Changing a nanobody against a YdhG-like protein

The target is a YdhG-like domain-containing protein from a Chloroflexota bacterium.

Target sequence: MAPTARRRTATTVATYIAALPADQARSLRRLRDTILATAPGGVTEVSYGVPGIRFPNGGRVHFGSRRGGLSLYAGHVSALFAHELTGFTIAGTTIHFTPDHELPIALIKRITRAVLARADERAATAKKRR

Starting nanobody, numbered sequentially along its chain: QVQLQESGGGLVQAGGSLRLSCTASGRTSSIQVMGWFRQAPGKEREFVATVNWFVNYADYADSVKGRFTISRDNAKNTVYLQMNSLKPEDTAVYYCAAIDADDGEYFPEFSYWGQGTQVTVSS

Backbone model:
Amino acid sequence: MAPTARRRTATTVATYIAALPADQARSLRRLRDTILATAPGGVTEVSYGVPGIRFPNGGRVHFGSRRGGLSLYAGHVSALFAHELTGFTIAGTTIHFTPDHELPIALIKRITRAVLARADERAATAKKRR
Amino acid sequence: QVQLQESGGGLVQAGGSLRLSCTASGRTSSIQVMGWFRQAPGKEREFVATVNWFVNYADYADSVKGRFTISRDNAKNTVYLQMNSLKPEDTAVYYCAAIDADDGEYFPEFSYWGQGTQVTVSS
């Protein structure tokens, strides 16, 4: 018989979000939907328990709940937006926000596009490493 | 920045049980996921199990479902792997690993690795 771990309930981004308090769920759905609308072909996934979206060019973003709020994991491109993120806590490349202090839609779109552009650069570089 | 220390490996008969522990120390505030990988001689390192540090989500390799259970104790920065119904094919070095949110170029990527603990299952 399969174990009682969360694996039995088919882990998806949708089921992850549904398990959160209502305000966090609403806020992460807003983030997810904005990213998907910005970048055609994005596919939701859960990677080692961390929900995210993978794009056809190999780019990725991840997001989730954490103590004290929510996080967007957009990687090193986050530094390009430091001046726009003044009102938010940044830990390394992780952007913290809350349901009551969300990232503006326009900023989410620009971060998403930067992730995609970085992924194109990384794909070109990876050919040389192989 | 983060050090991972495994314990609990050893020799056990087929059908037996072992419990592995892994404690994180150092700058642990950025850890998002902890888990276990294993590597048998001459094989690639393979995923075993992970647990999310902030929500109750665990994921398992198909080969261990129903036999292994991962759990965490956030206050002790420790993850556990309870391994039941062990088989000779579970023989491997088991590595603790952690995803660091701040290593964003390859997130999700396991940035920290332990030294490994040997698990040997005799038939």

All structures and outcomes here are computed predictions, plausible but untested by experiment.

Q: The starting nanobody is the first template, the best design so far. What happens when its CDR3 changes Gly104 to Leu, Glu105 to Met and Pro108 to Val?

A: This candidate is expected to be a weaker binder, so the template stays. In the template, Glu105 forms salt bridges with target Arg118 and Arg122, which an uncharged methionine cannot make. That may contribute, but the candidate cannot be placed reliably on the target, and its contacts are unknown.

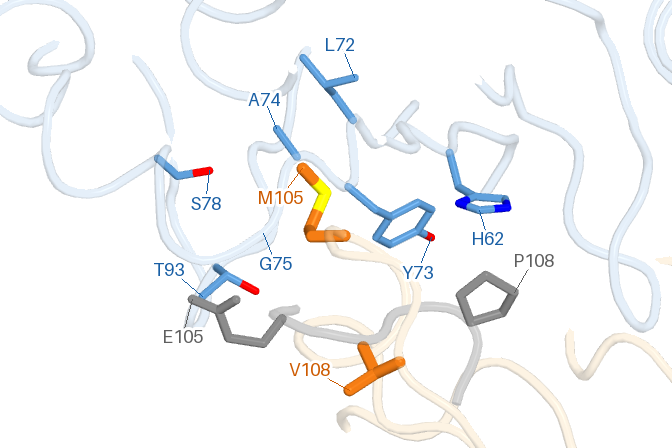
Glu105 to Met and Pro108 to Val are laid onto the template's pose, with old side chains gray, new ones orange and target residues, including His62, Tyr73 and Thr93, blue. In every panel, a dashed line is a polar contact in that particular model; some don't hold up in repeat predictions, and the text doesn't count them.

Q: What about changing the binder's Ala101 to His, Tyr106 to Lys and Pro108 to Gln?

A: A weaker binder is predicted, and the changes are dropped. The template's Ala101 fits against target Tyr73, Tyr106 against target Arg122, and Pro108 against target Ser47 and His62. The new arrangement is uncertain, though histidine might crowd the tyrosine and lysine might repel the arginine.

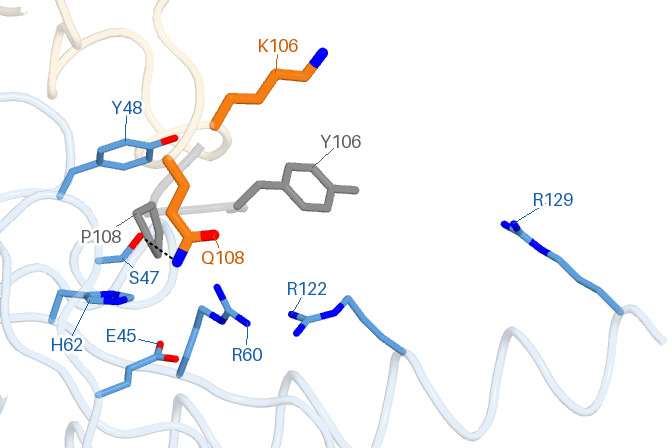
Pro108 to Gln and Tyr106 to Lys appear with target Ser47, Arg60, His62 and Arg122.

Q: How does the binder fare with Val33 to Arg in CDR1, plus Asp102 to Gln and Gly104 to Ile in CDR3?

A: It is expected to bind more weakly, leaving the template in place. Val33 originally touches target Tyr48, Asp102 touches target Gly92, and Gly104 hydrogen-bonds through its backbone to target Thr93. No dependable structure emerges for the candidate, so crowding by the larger side chains is only a guess.

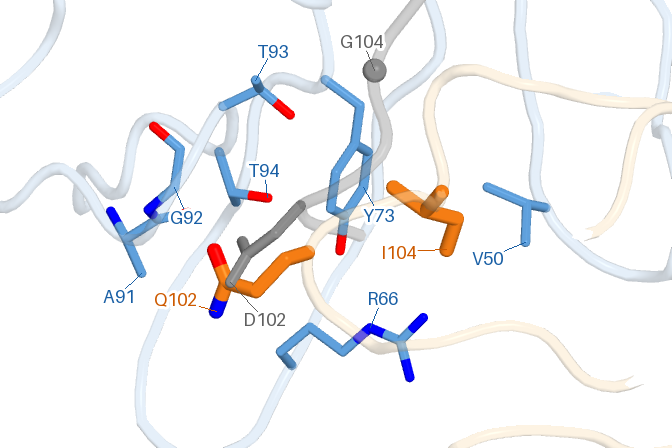
Asp102 to Gln and Gly104 to Ile are shown with target Gly92, Thr93 and Thr94.

Q: What does Phe110 to Trp do on its own in the binder's CDR3?

A: The candidate is expected to be a stronger binder and becomes the template. Both rings rest against target Tyr48, and the broader tryptophan may cover it better. Elsewhere, binder Asp102 gains a salt bridge to target Arg66 and a hydrogen bond to target Thr94, and the backbone of binder Ser29 bonds to that same arginine. Packing is lost between binder Gln32 and target Tyr73, and between binder Asp102 and target Gly92.

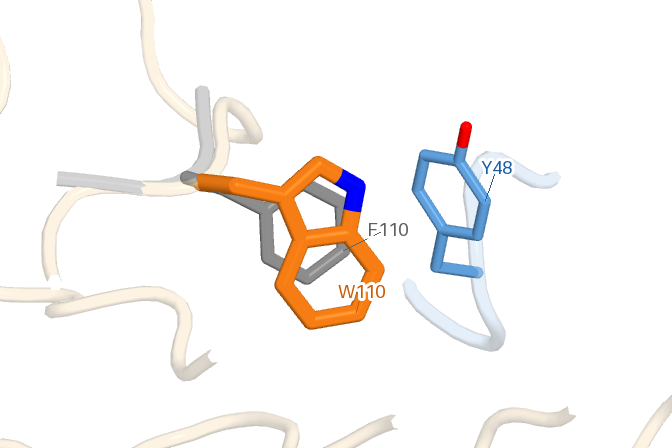
Phe110 to Trp is shown beside target Tyr48.

Q: With Trp110 in place, what follows from changing the binder's Ser30 to Met, Tyr57 to Ile and Asp102 to Ser?

A: The prediction is a much weaker binder, which is set aside. The template's Tyr57, in CDR2, lies against target Thr9, Tyr48 and Gly49, while Asp102 pairs with target Arg66. Removing the ring and the charge could both hurt, but without a trustworthy pose neither explanation can be checked.

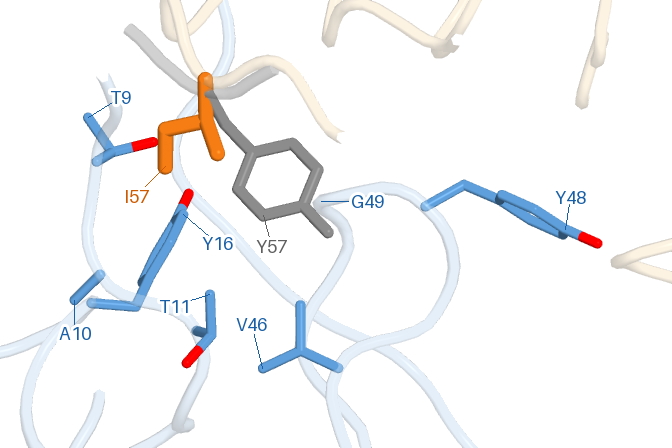
Tyr57 to Ile is overlaid on the template's pose near target Thr9, Tyr48 and Gly49.

Q: Suppose the binder changes Ser30 to Glu, Tyr106 to Asn and Phe107 to Trp?

A: Binding is expected to weaken, and the template stands. Its Tyr106 hydrogen-bonds to target Arg122, and Phe107 nestles among target Val50, His62 and Tyr73. Tryptophan may be too large for that site, although the candidate's placement is unresolved and the other changes could matter too.

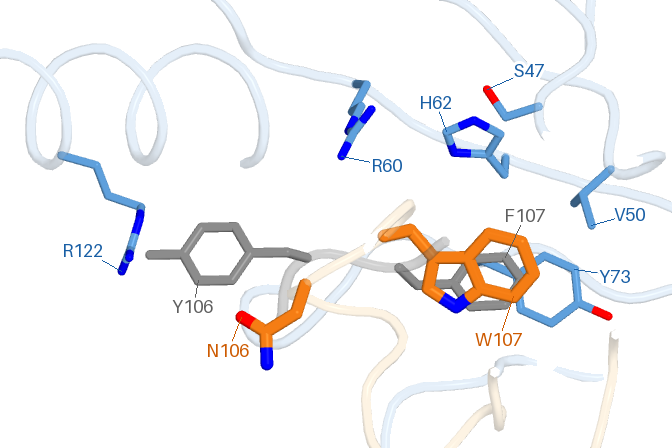
Phe107 to Trp and Tyr106 to Asn are overlaid on the template's pose with target Val50, His62, Tyr73 and Arg122.

Q: And if the binder's changes are Ser30 to Val, Asp102 to Glu and Phe107 to Val?

A: This candidate is expected to be a far weaker binder and is not kept. Its contacts cannot be read with confidence. Glutamate keeps the charge of Asp102 but may be too long to preserve its bonds to target Arg66 and Thr94, and valine probably fills less of the space beside target Tyr73 than Phe107 does.

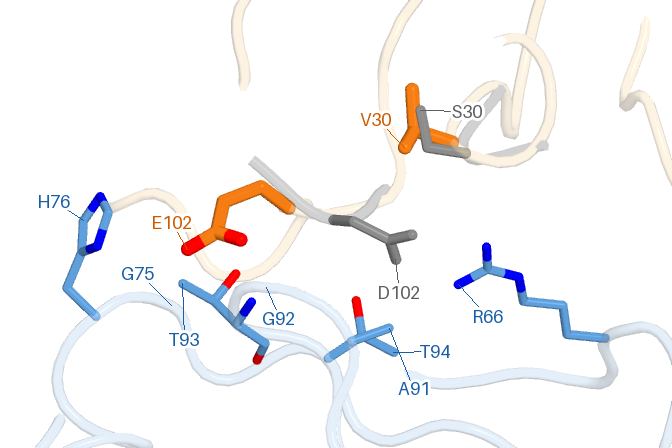
Asp102 to Glu and Ser30 to Val are laid onto the template's pose near target Arg66, Thr93 and Thr94.

Q: What comes of changing the binder's Gln32 to Glu, Ala101 to Pro and Pro108 to Leu?

A: A stronger binder is expected, and all three changes enter the template. Glu32 trades a hydrogen bond to target Tyr73 for a salt bridge with target Arg66, which binder Asp102 gives up. Pro101 still meets target Tyr73 and may stiffen CDR3. Leu108 keeps contact with target Ser47 and His62 while also reaching Tyr48 and Arg60. No single change can take the credit.

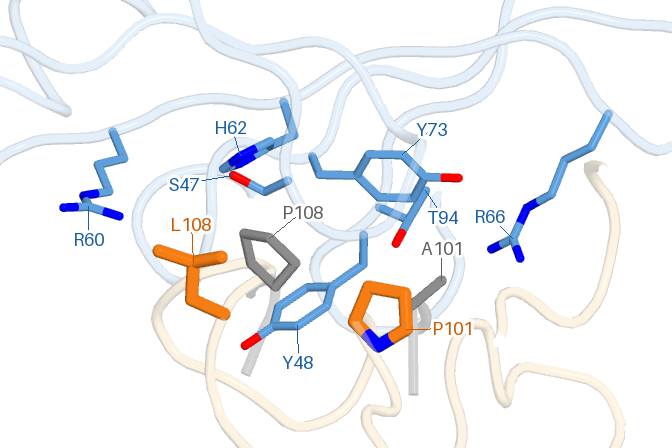
Pro108 to Leu and Ala101 to Pro appear with target Tyr48, Arg60, His62 and Tyr73.

Q: How does Thr50 to Gln in the binder's CDR2 turn out?

A: Predicted binding is much weaker, so Thr50 stays. Both side chains touch target Tyr48, and the contacts do not explain the drop. Perhaps a longer polar side chain fits poorly beside this closely surrounded ring.

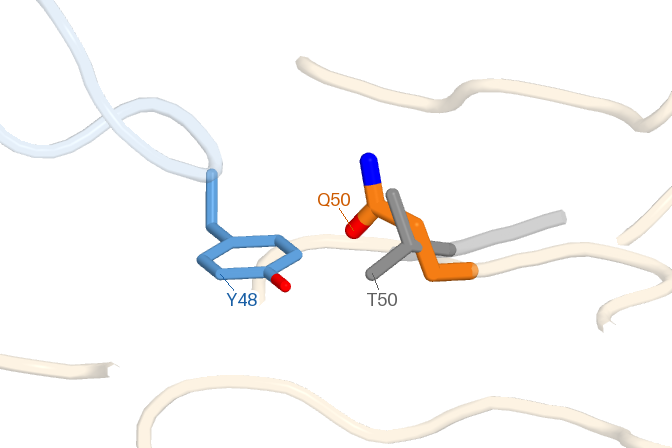
Thr50 to Gln is shown beside target Tyr48.

Q: What is the effect of Tyr57 to Lys in the same binder loop?

A: The candidate is expected to be a weaker binder, and the template keeps its tyrosine. That residue contacts target Tyr48 and Gly49, whereas lysine retains only Gly49. Leaving target Tyr48 less covered is a plausible cause.

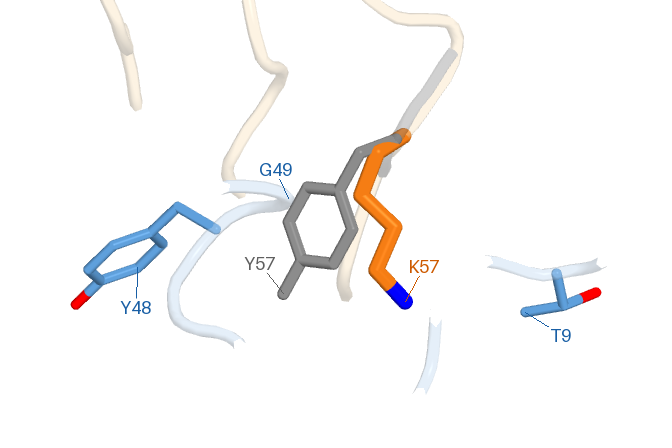
Tyr57 to Lys appears with target Thr9, Tyr48 and Gly49.

Q: Where does changing the binder's Pro101 to Leu lead?

A: It is expected to bind about equally well, so Pro101 remains. Leucine keeps the contact with target Tyr73 and adds target Val50. The backbone hydrogen bond to target Thr93 now comes from binder Asp102 in place of position 101. This position seems to accept more than one nonpolar shape.

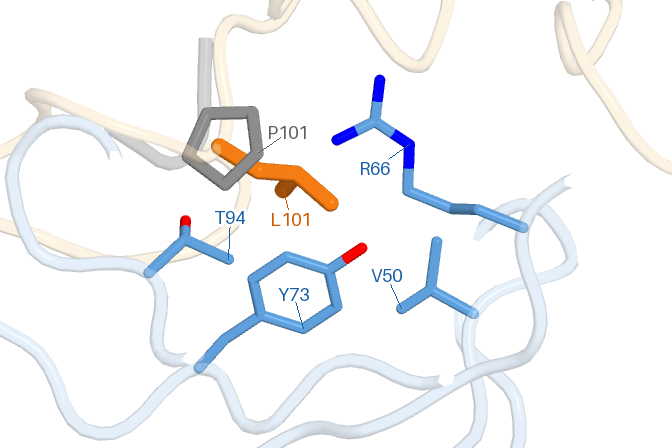
Pro101 to Leu is shown with target Val50, Arg66, Tyr73 and Thr94.

Q: What if the binder's Tyr106 changes to Ser?

A: This gives what is expected to be a stronger binder, and Ser106 joins the template. Tyrosine leans on target Arg60, while serine has no lasting contact with the target. Meanwhile, binder Asp102 gains a backbone hydrogen bond to target Thr93. Removing the ring may let CDR3 settle more comfortably, suggesting that a contact is not always worth its bulk.

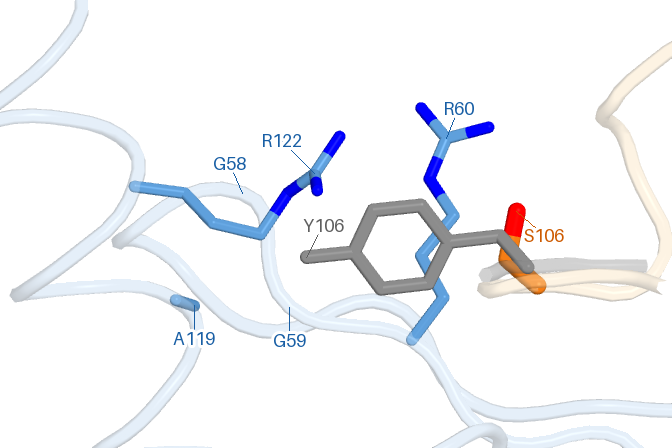
Tyr106 to Ser appears with target Arg60, Ala119 and Arg122.

Q: How does the binder respond to Ser30 to Gly, Glu105 to Ser and Phe107 to Lys?

A: Far weaker binding is predicted, and the template is unchanged. Position 30 only grazes target Arg66 either way. Ser105 loses the glutamate's salt bridge to target Arg118 and its hydrogen bond to the backbone of target His76. Lys107 leaves the target patch of Tyr48, Val50, His62 and Tyr73 to lie against Arg60, near the like charge of Arg122. Lost packing and unfavorable charge probably outweigh the hydrogen bonds gained elsewhere.

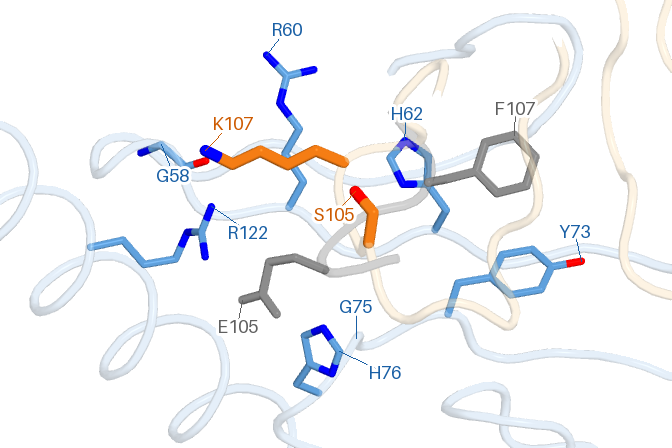
Phe107 to Lys and Glu105 to Ser are shown with target Arg60, His62, Tyr73, His76 and Arg122.

Q: What happens with Ile99 to Val, Asp102 to Leu and Trp110 to Ile, all in the binder's CDR3?

A: The candidate is expected to be a much weaker binder and is discarded. Val99 scarcely reaches target Tyr48, where isoleucine sits snugly, and Ile110 touches that ring without tryptophan's hydrogen bond. Leu102 meets target Ala91 and Gly92 but loses the bonds to Thr93 and Thr94. The binder also shifts, perhaps because its hold on both regions loosens together.

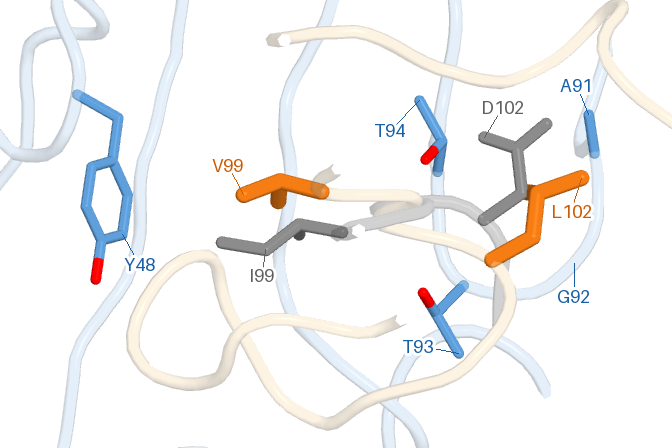
Asp102 to Leu and Ile99 to Val appear with target Tyr48, Ala91, Gly92, Thr93 and Thr94.

Q: What about the binder's Glu32 to Gln, Pro101 to Asp and Leu108 to Pro?

A: A much weaker binder is expected, so none is adopted. Positions 32 and 108 regain their starting residues, and the salt bridge to target Arg66 passes from Glu32 to Asp101. The pose moves, and binder Asp102 loses its backbone pairing with target Thr93. An acid at 101 may pull the loop out of place, though it is not tested alone.

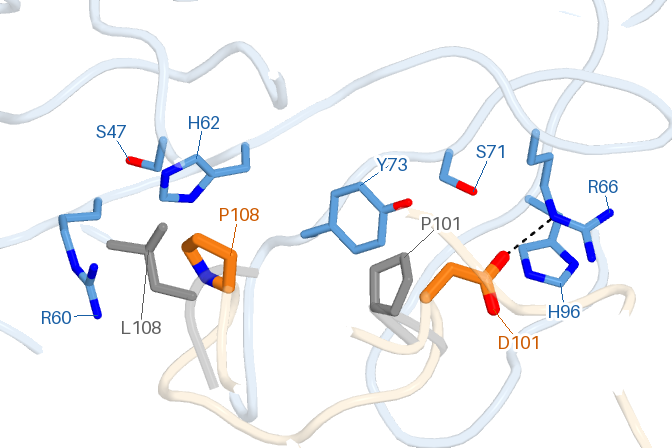
Pro101 to Asp and Leu108 to Pro are shown near target His62, Arg66 and Tyr73, with the old binder laid onto the new pose.

Q: Suppose the binder changes Ile31 to Leu, Tyr57 to Asn and Leu108 to Ser?

A: The result is expected to be a stronger binder and becomes the template. Neither residue at 31 holds a steady target contact, Asn57 preserves the packing against target Tyr48 and Gly49, and Ser108 gives up leucine's packing to merely brush target Arg60 and His62. New backbone hydrogen bonds link binder Pro101 to target Thr94 and binder Gly104 to target His76. Smaller side chains may help CDR3 seat itself, but the contributions cannot be separated.

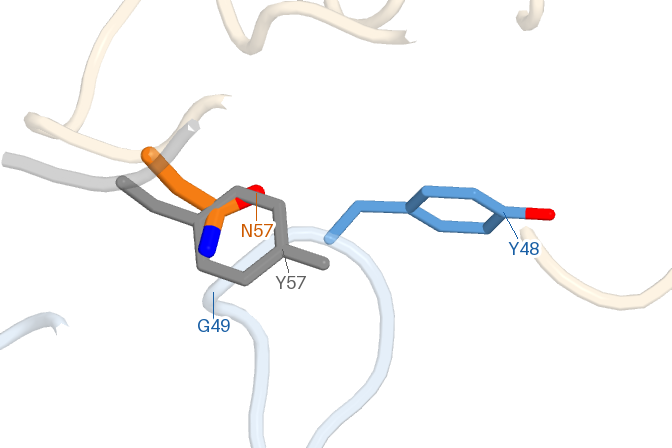
Tyr57 to Asn is shown beside target Tyr48 and Gly49.

Q: What does changing the binder's Ser106 to Asp do?

A: It is expected to make a weaker binder, so Ser106 stays. Serine only skims target Tyr73 and Gly75, whereas aspartate rests on target Arg60 without forming a salt bridge. Despite gains elsewhere, the backbone bonds from binder Pro101 to target Thr94 and binder Gly104 to target His76 disappear. As with tyrosine here, engaging that arginine may hold the loop in a poorer position.

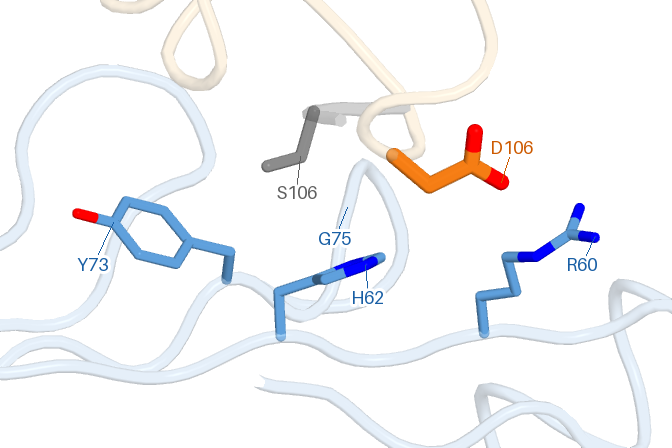
Ser106 to Asp appears with target Arg60, His62, Tyr73 and Gly75.

Q: How does the binder fare with Val55 to Phe, Asn56 to Gln and Phe107 to Tyr?

A: The prediction is a far weaker binder, and the template holds. Position 55 moves from target Gly49 to Val50, while 56 still lacks a stable contact. Tyr107 keeps phenylalanine's packing and adds a backbone hydrogen bond to target His62. Other contacts form too, but binder Asn57 loses target Tyr48 and binder Gly104 loses its backbone pairing with target His76. Added bulk may disturb both loops, though the contacts do not clearly explain so large a drop.

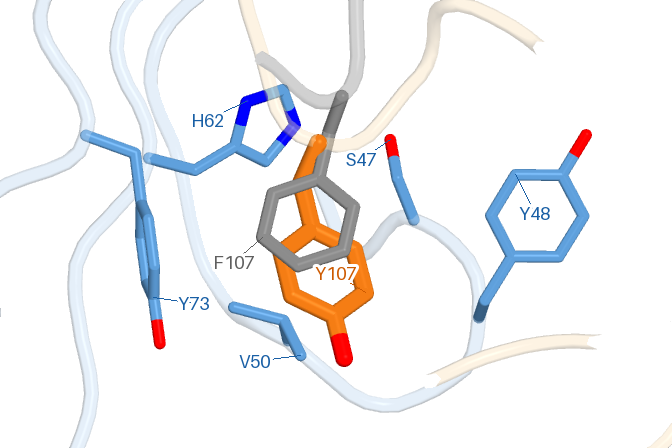
Phe107 to Tyr is shown with target Val50, His62 and Tyr73.

The best design overall carries Ile31 to Leu, Gln32 to Glu, Tyr57 to Asn, Ala101 to Pro, Tyr106 to Ser, Pro108 to Ser and Phe110 to Trp. It is expected to be a much stronger binder than the starting nanobody, and its interface is modelled with confidence.

Final sequence: QVQLQESGGGLVQAGGSLRLSCTASGRTSSLEVMGWFRQAPGKEREFVATVNWFVNNADYADSVKGRFTISRDNAKNTVYLQMNSLKPEDTAVYYCAAIDPDDGESFSEWSYWGQGTQVTVSS

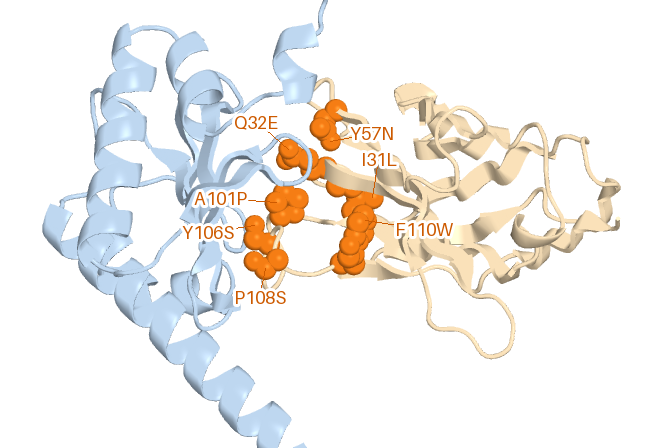
The final complex shows the target in pale blue and the binder in pale orange, with side chains that differ from the start as orange spheres.

The predictions favor a binder that surrounds target Tyr48, using compact side chains at Val33, Thr50 and Asn57 together with Ile99 and the large, hydrogen-bonding Trp110. Binder Phe107 supplies a plain aromatic ring for the target patch of Val50, His62 and Tyr73, with a nonpolar proline or leucine at binder position 101 alongside. Acids match the target's arginines: binder Glu32, Glu105 and Glu109 pair with target Arg66, Arg118 and Arg122, respectively. Binder Pro101 and Asp102 hydrogen-bond to target Thr93 and Thr94, and binder Gly104 pairs with the backbone of target His76, an arrangement that small serines at 106 and 108 appear to permit.

In the binder, single changes argue against glutamine at 50, lysine at 57, and tyrosine or aspartate at 106. With less certainty, because the changes come in groups, the predictions also disfavor an acid at 101 and replacing Asp102, Gly104, Glu105 or Phe107.